The target is a KaiC-like domain-containing protein from Euryarchaeota.

Target sequence: MYTEINRYMPTGLSTLDPVFGGGVPPGSVILLKGDIGSGKIEFAYTSLIYLSLIMARGSPDKKVIIPADIRYITVTKMREDILREIELSFSPDLLTHIANVQFDDLSDIYFDSSLVPIGWYSDYEDIIERMEKRRKVHDSVLSTLADMLSDIPKESMVTIDSLTELATQHIAAGTWPDLTAFLRGLQRVAKKWNTTFYLILTKGILNQWQETEVADAVDAVIHFRWEESSSAKRQRVLYIEKFRGVMIHLEDREMVKFAVRITPGRGFEVSNIRVII

Starting minibinder sequence: GAEARRIRRKSLADMANLSQILAEKSRSGENRRRYRRLARLFQRTARHPDAGFARRIRALLLRFLADPRAEHPPILRVLIEHIEDLIAELEASQ

Structure prediction before any mutation:
């Protein structure tokens, strides 16, 4: 076909996209892994916000894949809480097209497999209906997620917030292979759909072999860490651990580790300066 | 197996939670007391599944539904259907 044009899906982070040559390869599955408060959520919010602007305004660069759809899928978080966090964190001028982002909340299905009281996640008026539905149909989070993803247009951007809750649920249930099979299936269909996936994972939940298996099932692993500088101040760092097909170019340019700045009103940014310990 | 037991425990815990909510919304002291009793029995059965306890709950629900002063009769009918499903499951699984 055309050998001279490589299209890409921007991350939406203007300070990071040039490092990748404009964006990530289409069909990338990207793990955002890090400590609590290390910036992985802010990365995801910043990405979806700037992509919503690209979706609305287009791009003069013909290599840019304009996302056909932007989805933010949560497992336990409420849509309203995420929107409020975004509104508190970003200038209103950046949010003019936030309505283009689809926020999907899977928490009712997640909590239906837990002992969390039904009145905590269902309004009184809905409890009976939910109990009746559950009596006849047993949905799983993974099967519901797979069905939802199959209906999303090709060349979309999807964030799953988060893989952490799914992993702990499957560990507790003794169904870890179901999760890893889902991830390997996701990697296959991401290429078929040219859809970019971001998967959020909190570090320290999985044991070493589980983390290795997850990392092997994805195309990229981006670490978010706190590190102490020589002045004993804590600094957020972004580190690219793995990126299939991209990593050799990043290593050649010594561009695998970045200082992070989270700027009120503007979000997640990286510095093109190597962090020296 | 293990998944069926988790589903059963969740169903009983939810019936307990709904009964407590209904107790809080009750207009009469008698309805409040009956719904509180149901909540405690559902909770106990969730911890220690037993067909005998489940049949006792069913009997209480039927007596409550038969009382013309009962609040929320449609909900009582739903609770009866759920406890009947539980009884059938417990008797099948031994």
């Amino acid at each position: 076909m055309y050998t001279e044009i490589n299209r890409y899906m921007p991350t939406g982070l203007s300070t990071l996209d040039p490092v990748f040559g404009g964006g990530v390869p289409p069909g990338s599955v990207i793990l955002l892994k890090g400590d609590i408060g290390s910036g992985k959520i802010e990365f995801a919010y910043t990405s979806l916000i700037y992509l919503s602007l690209i979706m609305a305004r287009g791009s003069p660069d013909k290599k840019v894949i304009i996302p056909a759809d932007i989805r933010y899928i949560t497992v336990t978080k409420m849509r309203e809480d995420i929107l409020r966090e975004i509104e508190l964190s970003f200038s209103p001028d950046l949010l003019t097209h936030i309505a283009n982002v689809q926020f999907d909340d899977l928490s009712d299905i997640y909590f239906d497999s837990s002992l969390v009281p039904i009145g905590w996640y269902s309004d009184y008026e809905d409890i009976i209906e939910r109990m009746e539905k559950r009596r006849k149909v047993h949905d799983s989070v993974l099967s519901t997620l797979a069905d939802m993803l199959s209906d999303i247009p090709k060349e979309s951007m999807v964030t799953i917030d988060s893989l952490t809750e799914l992993a702990t649920q499957h560990i507790a249930a003794g169904t870890w292979p179901d999760l890893t099979a889902f991830l390997r299936g996701l990697q296959r269909v991401a290429k078929k759909w040219n859809t970019t996936f971001y998967l959020i994972l909190t570090k320290g939940i999985l044991n070493q072999w589980q983390e290795t298996e997850v990392a092997d099932a994805v195309d990229a692993v981006i670490h978010f860490r706190w590190e102490e500088s020589s002045s004993a101040k804590r600094q957020r760092v972004l580190y690219i651990e793995k990126f299939r097909g991209v990593m050799i170019h990043l290593e050649d340019r010594e561009m695998v580790k970045f200082a992070v700045r989270i700027t009120p009103g503007r979000g997640f940014e990286v510095s093109n300066i190597r962090v020296i310990i | 197996g293990a998944e069926a037991r988790r589903i059963r425990r969740k169903s009983l815990a939810d019936m307990a939670n709904l009964s407590q909510i209904l107790a809080e919304k009750s207009r009469s002291g008698e309805n409040r007391r009956r719904y509180r009793r149901l909540a405690r029995l559902f909770q106990r059965t969730a911890r220690h599944p037993d067909a005998g306890f489940a049949r006792r709950i069913r009997a209480l629900l039927l007596r409550f539904l038969a009382d013309p002063r009962a609040e929320h009769p449609p909900i009582l009918r739903v609770l009866i259907e759920h406890i009947e499903d539980l009884i059938a499951e417990l008797e099948a699984s031994q």

All structures and binding outcomes described here are inferred by computation, not measured.

The first step makes two substitutions in the starting binder, Lys25→Tyr and His82→Lys, and the variant ranks far worse. Originally, Lys25 in helix 1 rests against target Tyr124, while His82 in helix 4 lies against target Met131 and Arg135 and hydrogen-bonds to Glu132. The variant cannot be placed reliably on the target, so its contacts are unknown and neither substitution can be blamed alone. The starting design remains the parent sequence, the best so far and the basis for new variants.

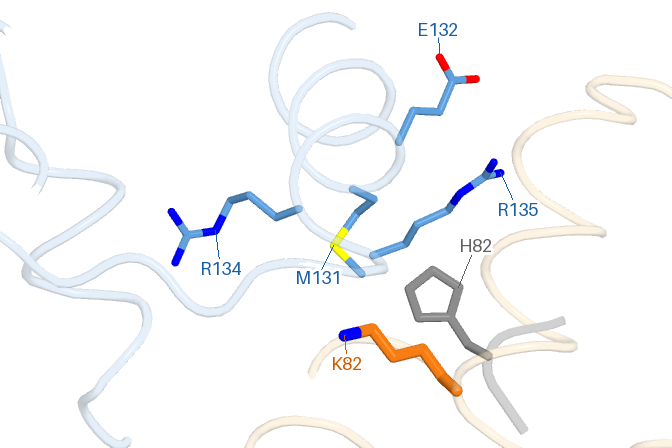
Binder His82→Lys beside target Met131, Glu132 and Arg135, with the old side chain gray, the new one orange and target residues blue. The close-ups each come from a single predicted structure, whose polar contacts are dashed; some don't hold up in repeat predictions, and the text doesn't count them.

Ala46→Phe with Glu81→Gly gives higher predicted affinity. Ala46 in helix 2 has no consistent contact, whereas the larger phenylalanine reaches target Leu115. Glu81 forms a salt bridge with target Arg135 but also sits near the negatively charged target Glu132. Glycine gives up both the bridge and the repulsion, and hydrogen-bonds to Arg135 through its backbone. Binder Asp14 and Val78 also gain contact with target Met131. Added hydrophobic contact, relief of repulsion or both may explain the gain, and the pair enters the parent sequence.

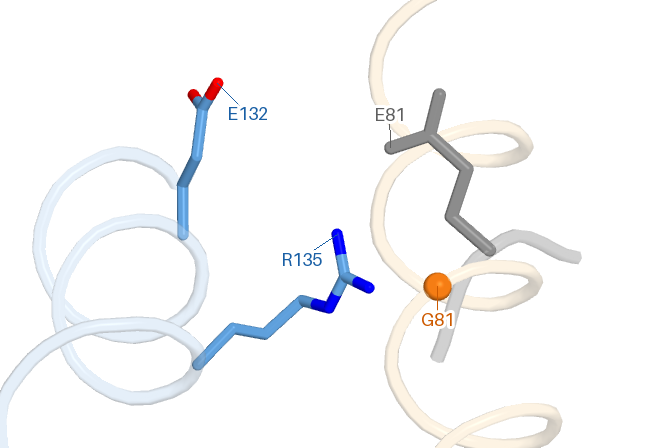
Binder Glu81→Gly with target Glu132 and Arg135.

With Arg6→Trp and Leu18→Met, the binder underperforms in silico. Position 6 trades contact with target Ala173 for contact with Ser113, while methionine meets target Ile127 just as leucine does. These contacts do not clearly explain the loss, and both substitutions are dropped.

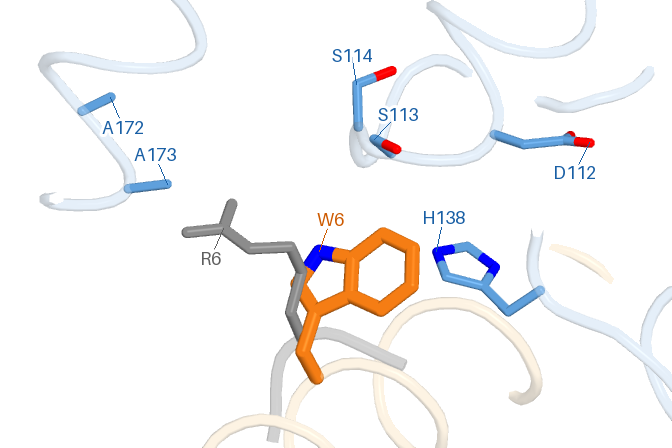
Binder Arg6→Trp among target Asp112, Ser113, His138 and Ala173.

Val78→Arg, made alone, leaves the ranking about the same. Valine touches target Met131, whereas arginine lies along Ile128 and Glu132. Binder Leu18 gains contact with target Ile128, and binder His82 shifts its hydrogen bond from the Met131 backbone to Glu132, but binder Asp14 loses its bond to the backbone of target Ile118. The gains and losses may cancel, and the parent sequence keeps valine.

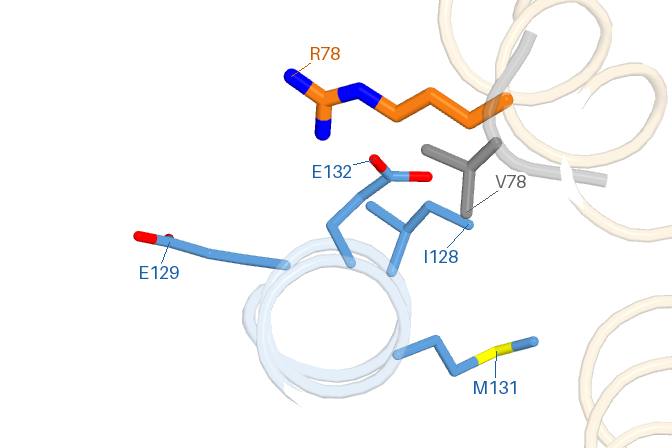
Binder Val78→Arg with target Ile128, Met131 and Glu132.

Next comes Ala13→Val, and predicted affinity is far higher. Alanine in helix 1 only grazes target Leu115, while valine fits against both Leu115 and Pro117. Its branched side chain probably fills space beside this nonpolar stretch of target loop, burying more surface with little flexibility to lose. Because the substitution comes alone, the gain can be assigned to it, and Val13 is carried forward.

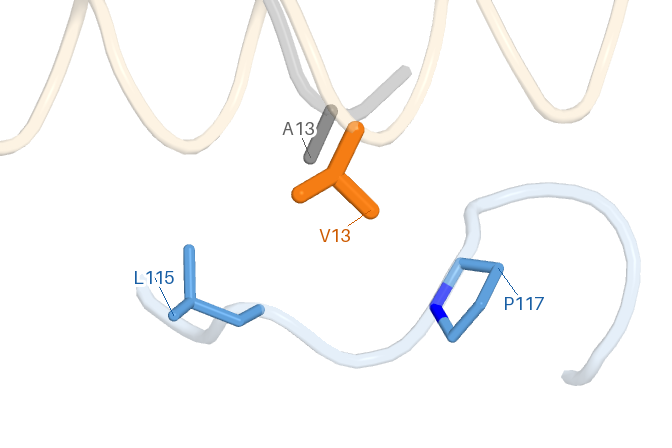
Binder Ala13→Val beside target Leu115 and Pro117.

The step combining Pro74→Phe and Ile75→Gly ranks better. Pro74 has no lasting contact, and phenylalanine only brushes target Ile128, while glycine gives up most of the contact that Ile75 makes with that residue. Binder Val78 moves from target Glu132 to Ile128, and binder Leu18 and Leu22 lose their packing against target Ile127 and Tyr124, respectively. The contacts offer no simple explanation, although helix 4 may settle differently without the proline or the bulk of isoleucine. Both substitutions join the parent sequence.

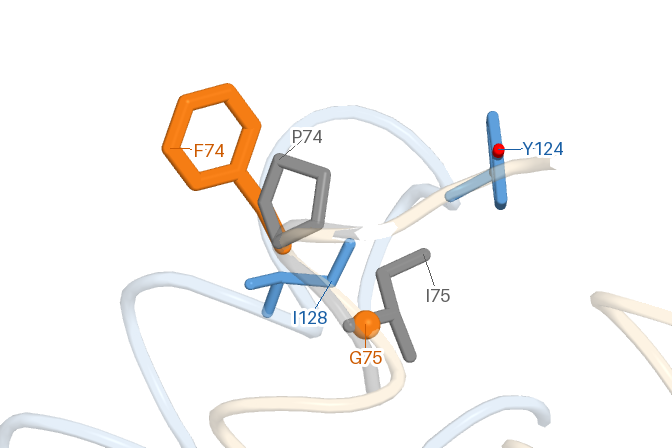
Binder Pro74→Phe and Ile75→Gly with target Tyr124 and Ile128.

Arg6→Val together with Lys10→Gly makes predicted affinity far lower. Arg6 now only skims target Asp112 and Ser113. Lys10, by contrast, hydrogen-bonds to the backbone of target Phe111, Ser114 and Val116, and to Tyr121, despite the positive charge of target Arg134 nearby. Backbone carbonyl oxygens are good partners for a lysine's ammonium group, and glycine offers nothing in its place. That loss is the likelier cause, though the variant yields no dependable bound model and is discarded.

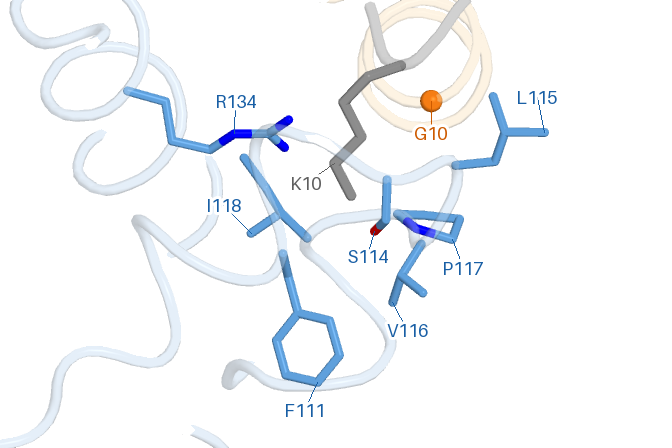
Binder Lys10→Gly amid target Phe111, Ser114, Val116 and Arg134.

A variant carrying Lys25→Phe and Val78→Arg ranks far worse. Phenylalanine keeps the contact with target Tyr124. Arginine keeps target Ile128, loses Met131 and forms a salt bridge with Glu132. Val78→Arg made little difference earlier, which casts suspicion on Phe25, but the neighboring binder positions 74 and 75 have changed since then. A new salt bridge evidently does not guarantee a better rank, and neither substitution is kept.

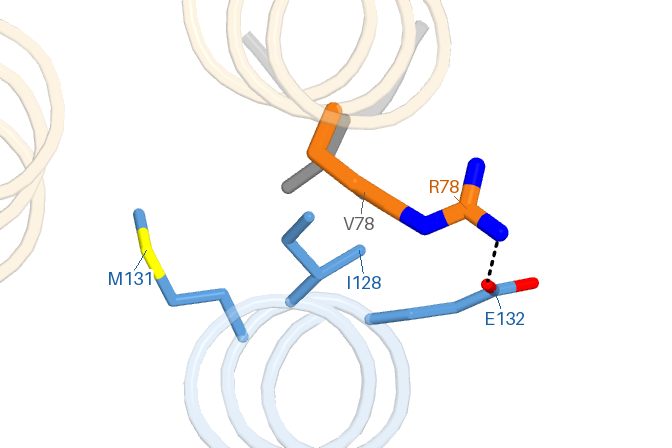
Binder Val78→Arg near target Ile128, Met131 and Glu132.

After Leu86→Val, predicted affinity is essentially unchanged. Neither side chain at this helix 4 position engages the target consistently, which probably explains why shortening it matters so little. The parent sequence retains leucine.

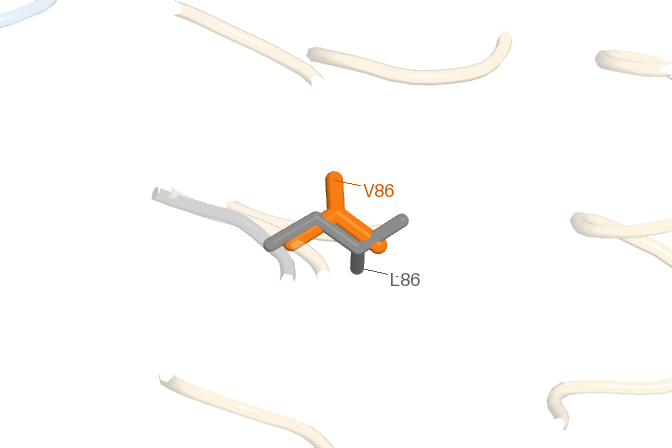
Binder Leu86→Val, with no target residue near enough to draw.

Pairing Lys10→Ala with Leu22→Phe produces a variant that greatly underperforms in silico. Leu22 has only marginal contact with target Tyr124, and with no trustworthy model of the new complex, the fit of phenylalanine is unknown. Alanine's methyl group cannot supply the hydrogen bonds of Lys10, which again suggests position 10 as the cause without isolating it. The pair is set aside.

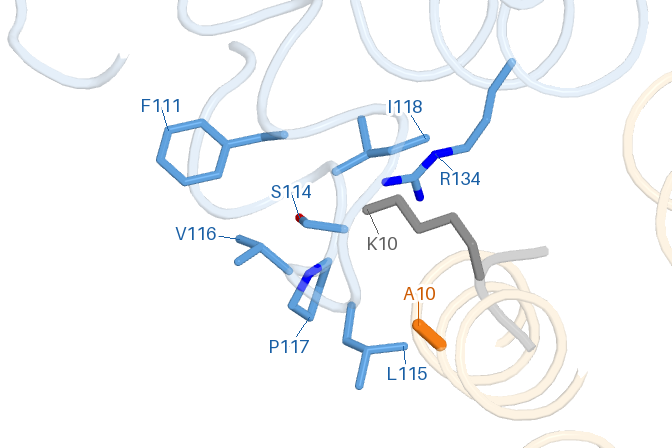
Binder Lys10→Ala with target Phe111, Ser114, Val116 and Arg134.

Lys10→Thr and Val13→Ile together rank far worse, and no reliable binding arrangement emerges. Threonine can form hydrogen bonds, but it is uncharged and probably too short to reach the target backbone that lysine contacts. Isoleucine might also crowd target Leu115 and Pro117, where valine fits, but its effect cannot be separated here. Lys10 and Val13 stay.

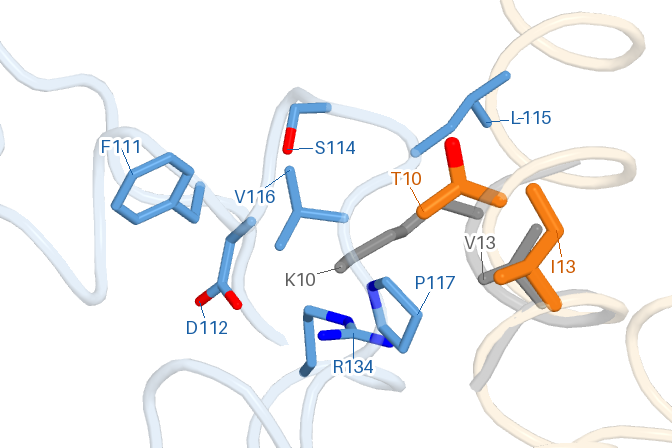
Binder Lys10→Thr and Val13→Ile, overlaid on the parent's pose, with target Phe111, Ser114, Leu115 and Pro117.

Lys25→Arg performs on a par with the parent sequence in silico. Both side chains lean against target Tyr124, and both offer a long aliphatic stem and a positive tip, features that suit an aromatic ring. They appear interchangeable here, and lysine remains.

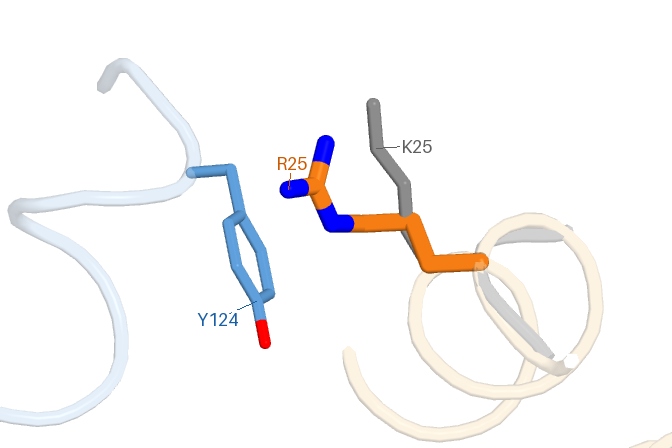
Binder Lys25→Arg beside target Tyr124.

With Thr45→Leu and Phe74→Asp, the ranking hardly moves. Position 45 in helix 2 has no persistent target contact in either form. Aspartate at 74 meets target Ile128, which phenylalanine only brushes, and binder Val78 gains contact with target Glu132. The result suggests that an aromatic ring at 74 is not essential. Neither substitution is adopted.

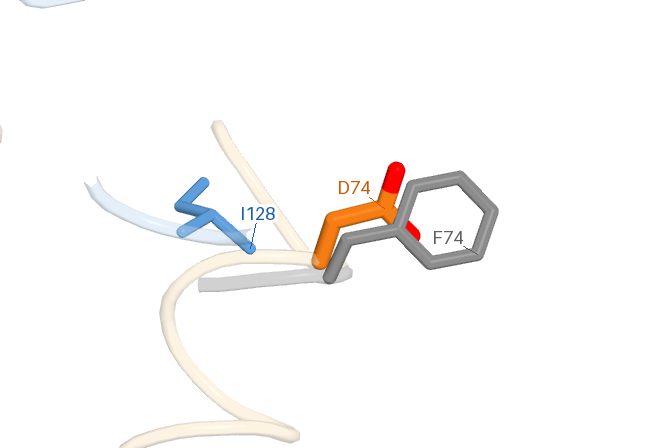
Binder Phe74→Asp next to target Ile128.

For Arg6→His with Asp14→Thr, predicted affinity is far lower. Arg6 is peripheral, but Asp14 hydrogen-bonds to the backbone of target Ile118, nestles against Ile118 and Met131, and forms a salt bridge with Arg134. That bridge may also help binder Lys10 tolerate being so close to Arg134. Neutral threonine cannot form it, making position 14 the stronger suspect, although the variant's placement is too uncertain to check. The parent sequence stands.

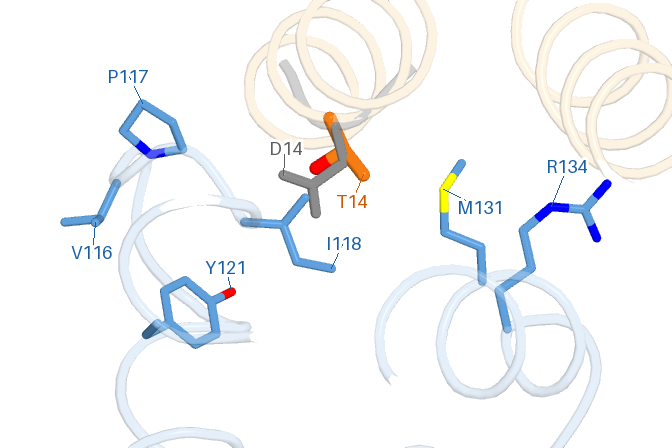
Binder Asp14→Thr among target Ile118, Tyr121, Met131 and Arg134.

Asn17→Asp plus Lys25→Arg ranks about level with the parent sequence. Aspartate has nearly the shape of asparagine and preserves both its contact with target Pro117 and its hydrogen bond to the Gly119 backbone. Arginine again lies against target Tyr124. A small hydrogen-bond acceptor seems sufficient at 17, and the parent sequence is left as it is.

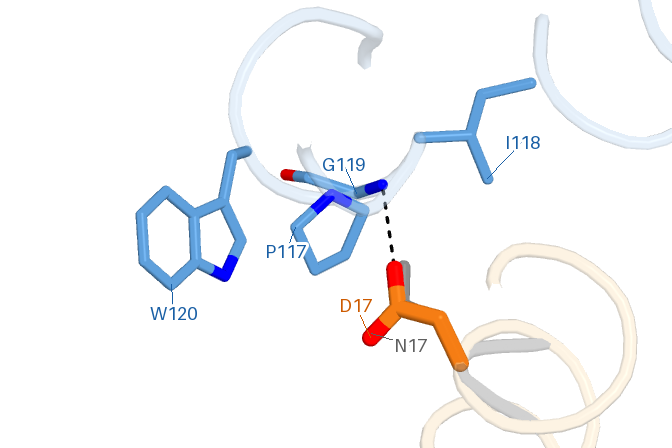
Binder Asn17→Asp with target Pro117, Ile118, Gly119 and Trp120.

Combining Asn17→Val and Gly81→Tyr gives a design that underperforms by a wide margin in silico. Valine touches target Ile118 instead of Pro117 and loses the hydrogen bond to Gly119. Tyrosine rests against target Arg135, but the backbone hydrogen bond made by Gly81 disappears. Elsewhere, binder Lys10, Val13 and Val78 lose packing against target Arg134, Leu115 and Ile128, respectively. New contacts, including binder Ile21 with target Ile127 and binder Glu24 with target Tyr124, apparently do not compensate. Either substitution could drive this rearrangement, and neither is retained.

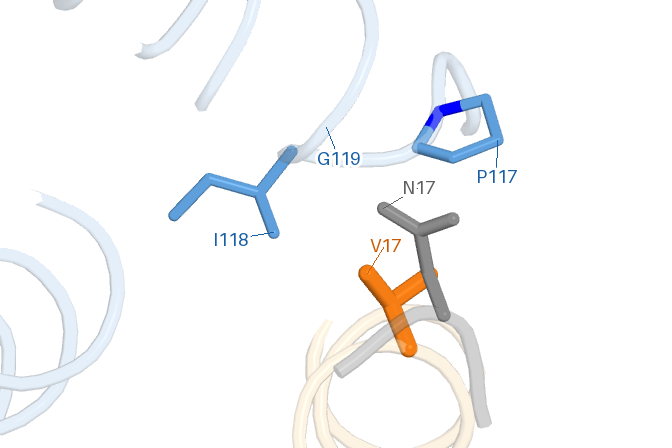
Binder Asn17→Val with target Pro117, Ile118 and Gly119.

The best design overall carries Ala13→Val, Ala46→Phe, Pro74→Phe, Ile75→Gly and Glu81→Gly. It ranks far better than the start, and its interface is predicted with confidence.

Final sequence: GAEARRIRRKSLVDMANLSQILAEKSRSGENRRRYRRLARLFQRTFRHPDAGFARRIRALLLRFLADPRAEHPFGLRVLIGHIEDLIAELEASQ

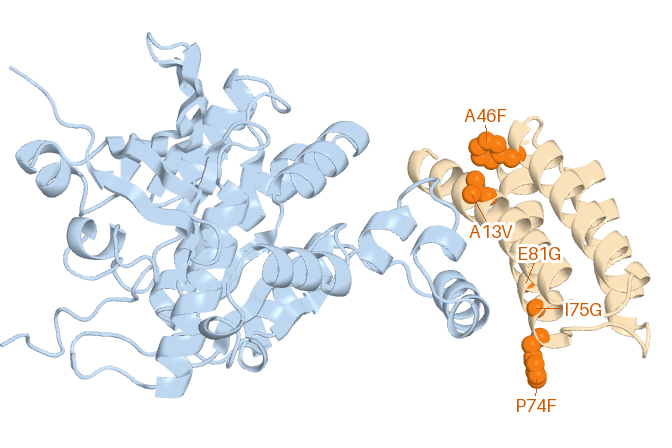
The whole final complex, with the target pale blue, the binder pale orange and side chains that differ from the start as orange spheres.

Against this target, the predictions favor a binder whose helix 1 supplies precise polar contacts: a long, positive Lys10 for the target backbone at Phe111, Ser114 and Val116, a negative Asp14 for target Arg134 and the Ile118 backbone, and asparagine or aspartate at 17 for the Gly119 backbone. Beside these, they favor hydrophobic cover for target Leu115 and Pro117, most clearly from valine at binder position 13, with Phe46 possibly helping at Leu115. Target Tyr124 is met by binder Ile21 and by lysine or arginine at 25.

On the target's helical surface, the favored arrangement sets nonpolar binder Leu18 and Val78 against Ile128 and Met131, while binder Gly81, His82 and Asp85 engage target Arg135 through a backbone hydrogen bond, packing and a salt bridge, respectively. Binder positions 45, 74 and 86 appear tolerant of the changes tried. The predictions argue against shortening Lys10, neutralizing Asp14, making position 17 nonpolar, placing aromatic rings at 25 or 81, or putting lysine at 82, though each of these warnings rests on variants with paired substitutions.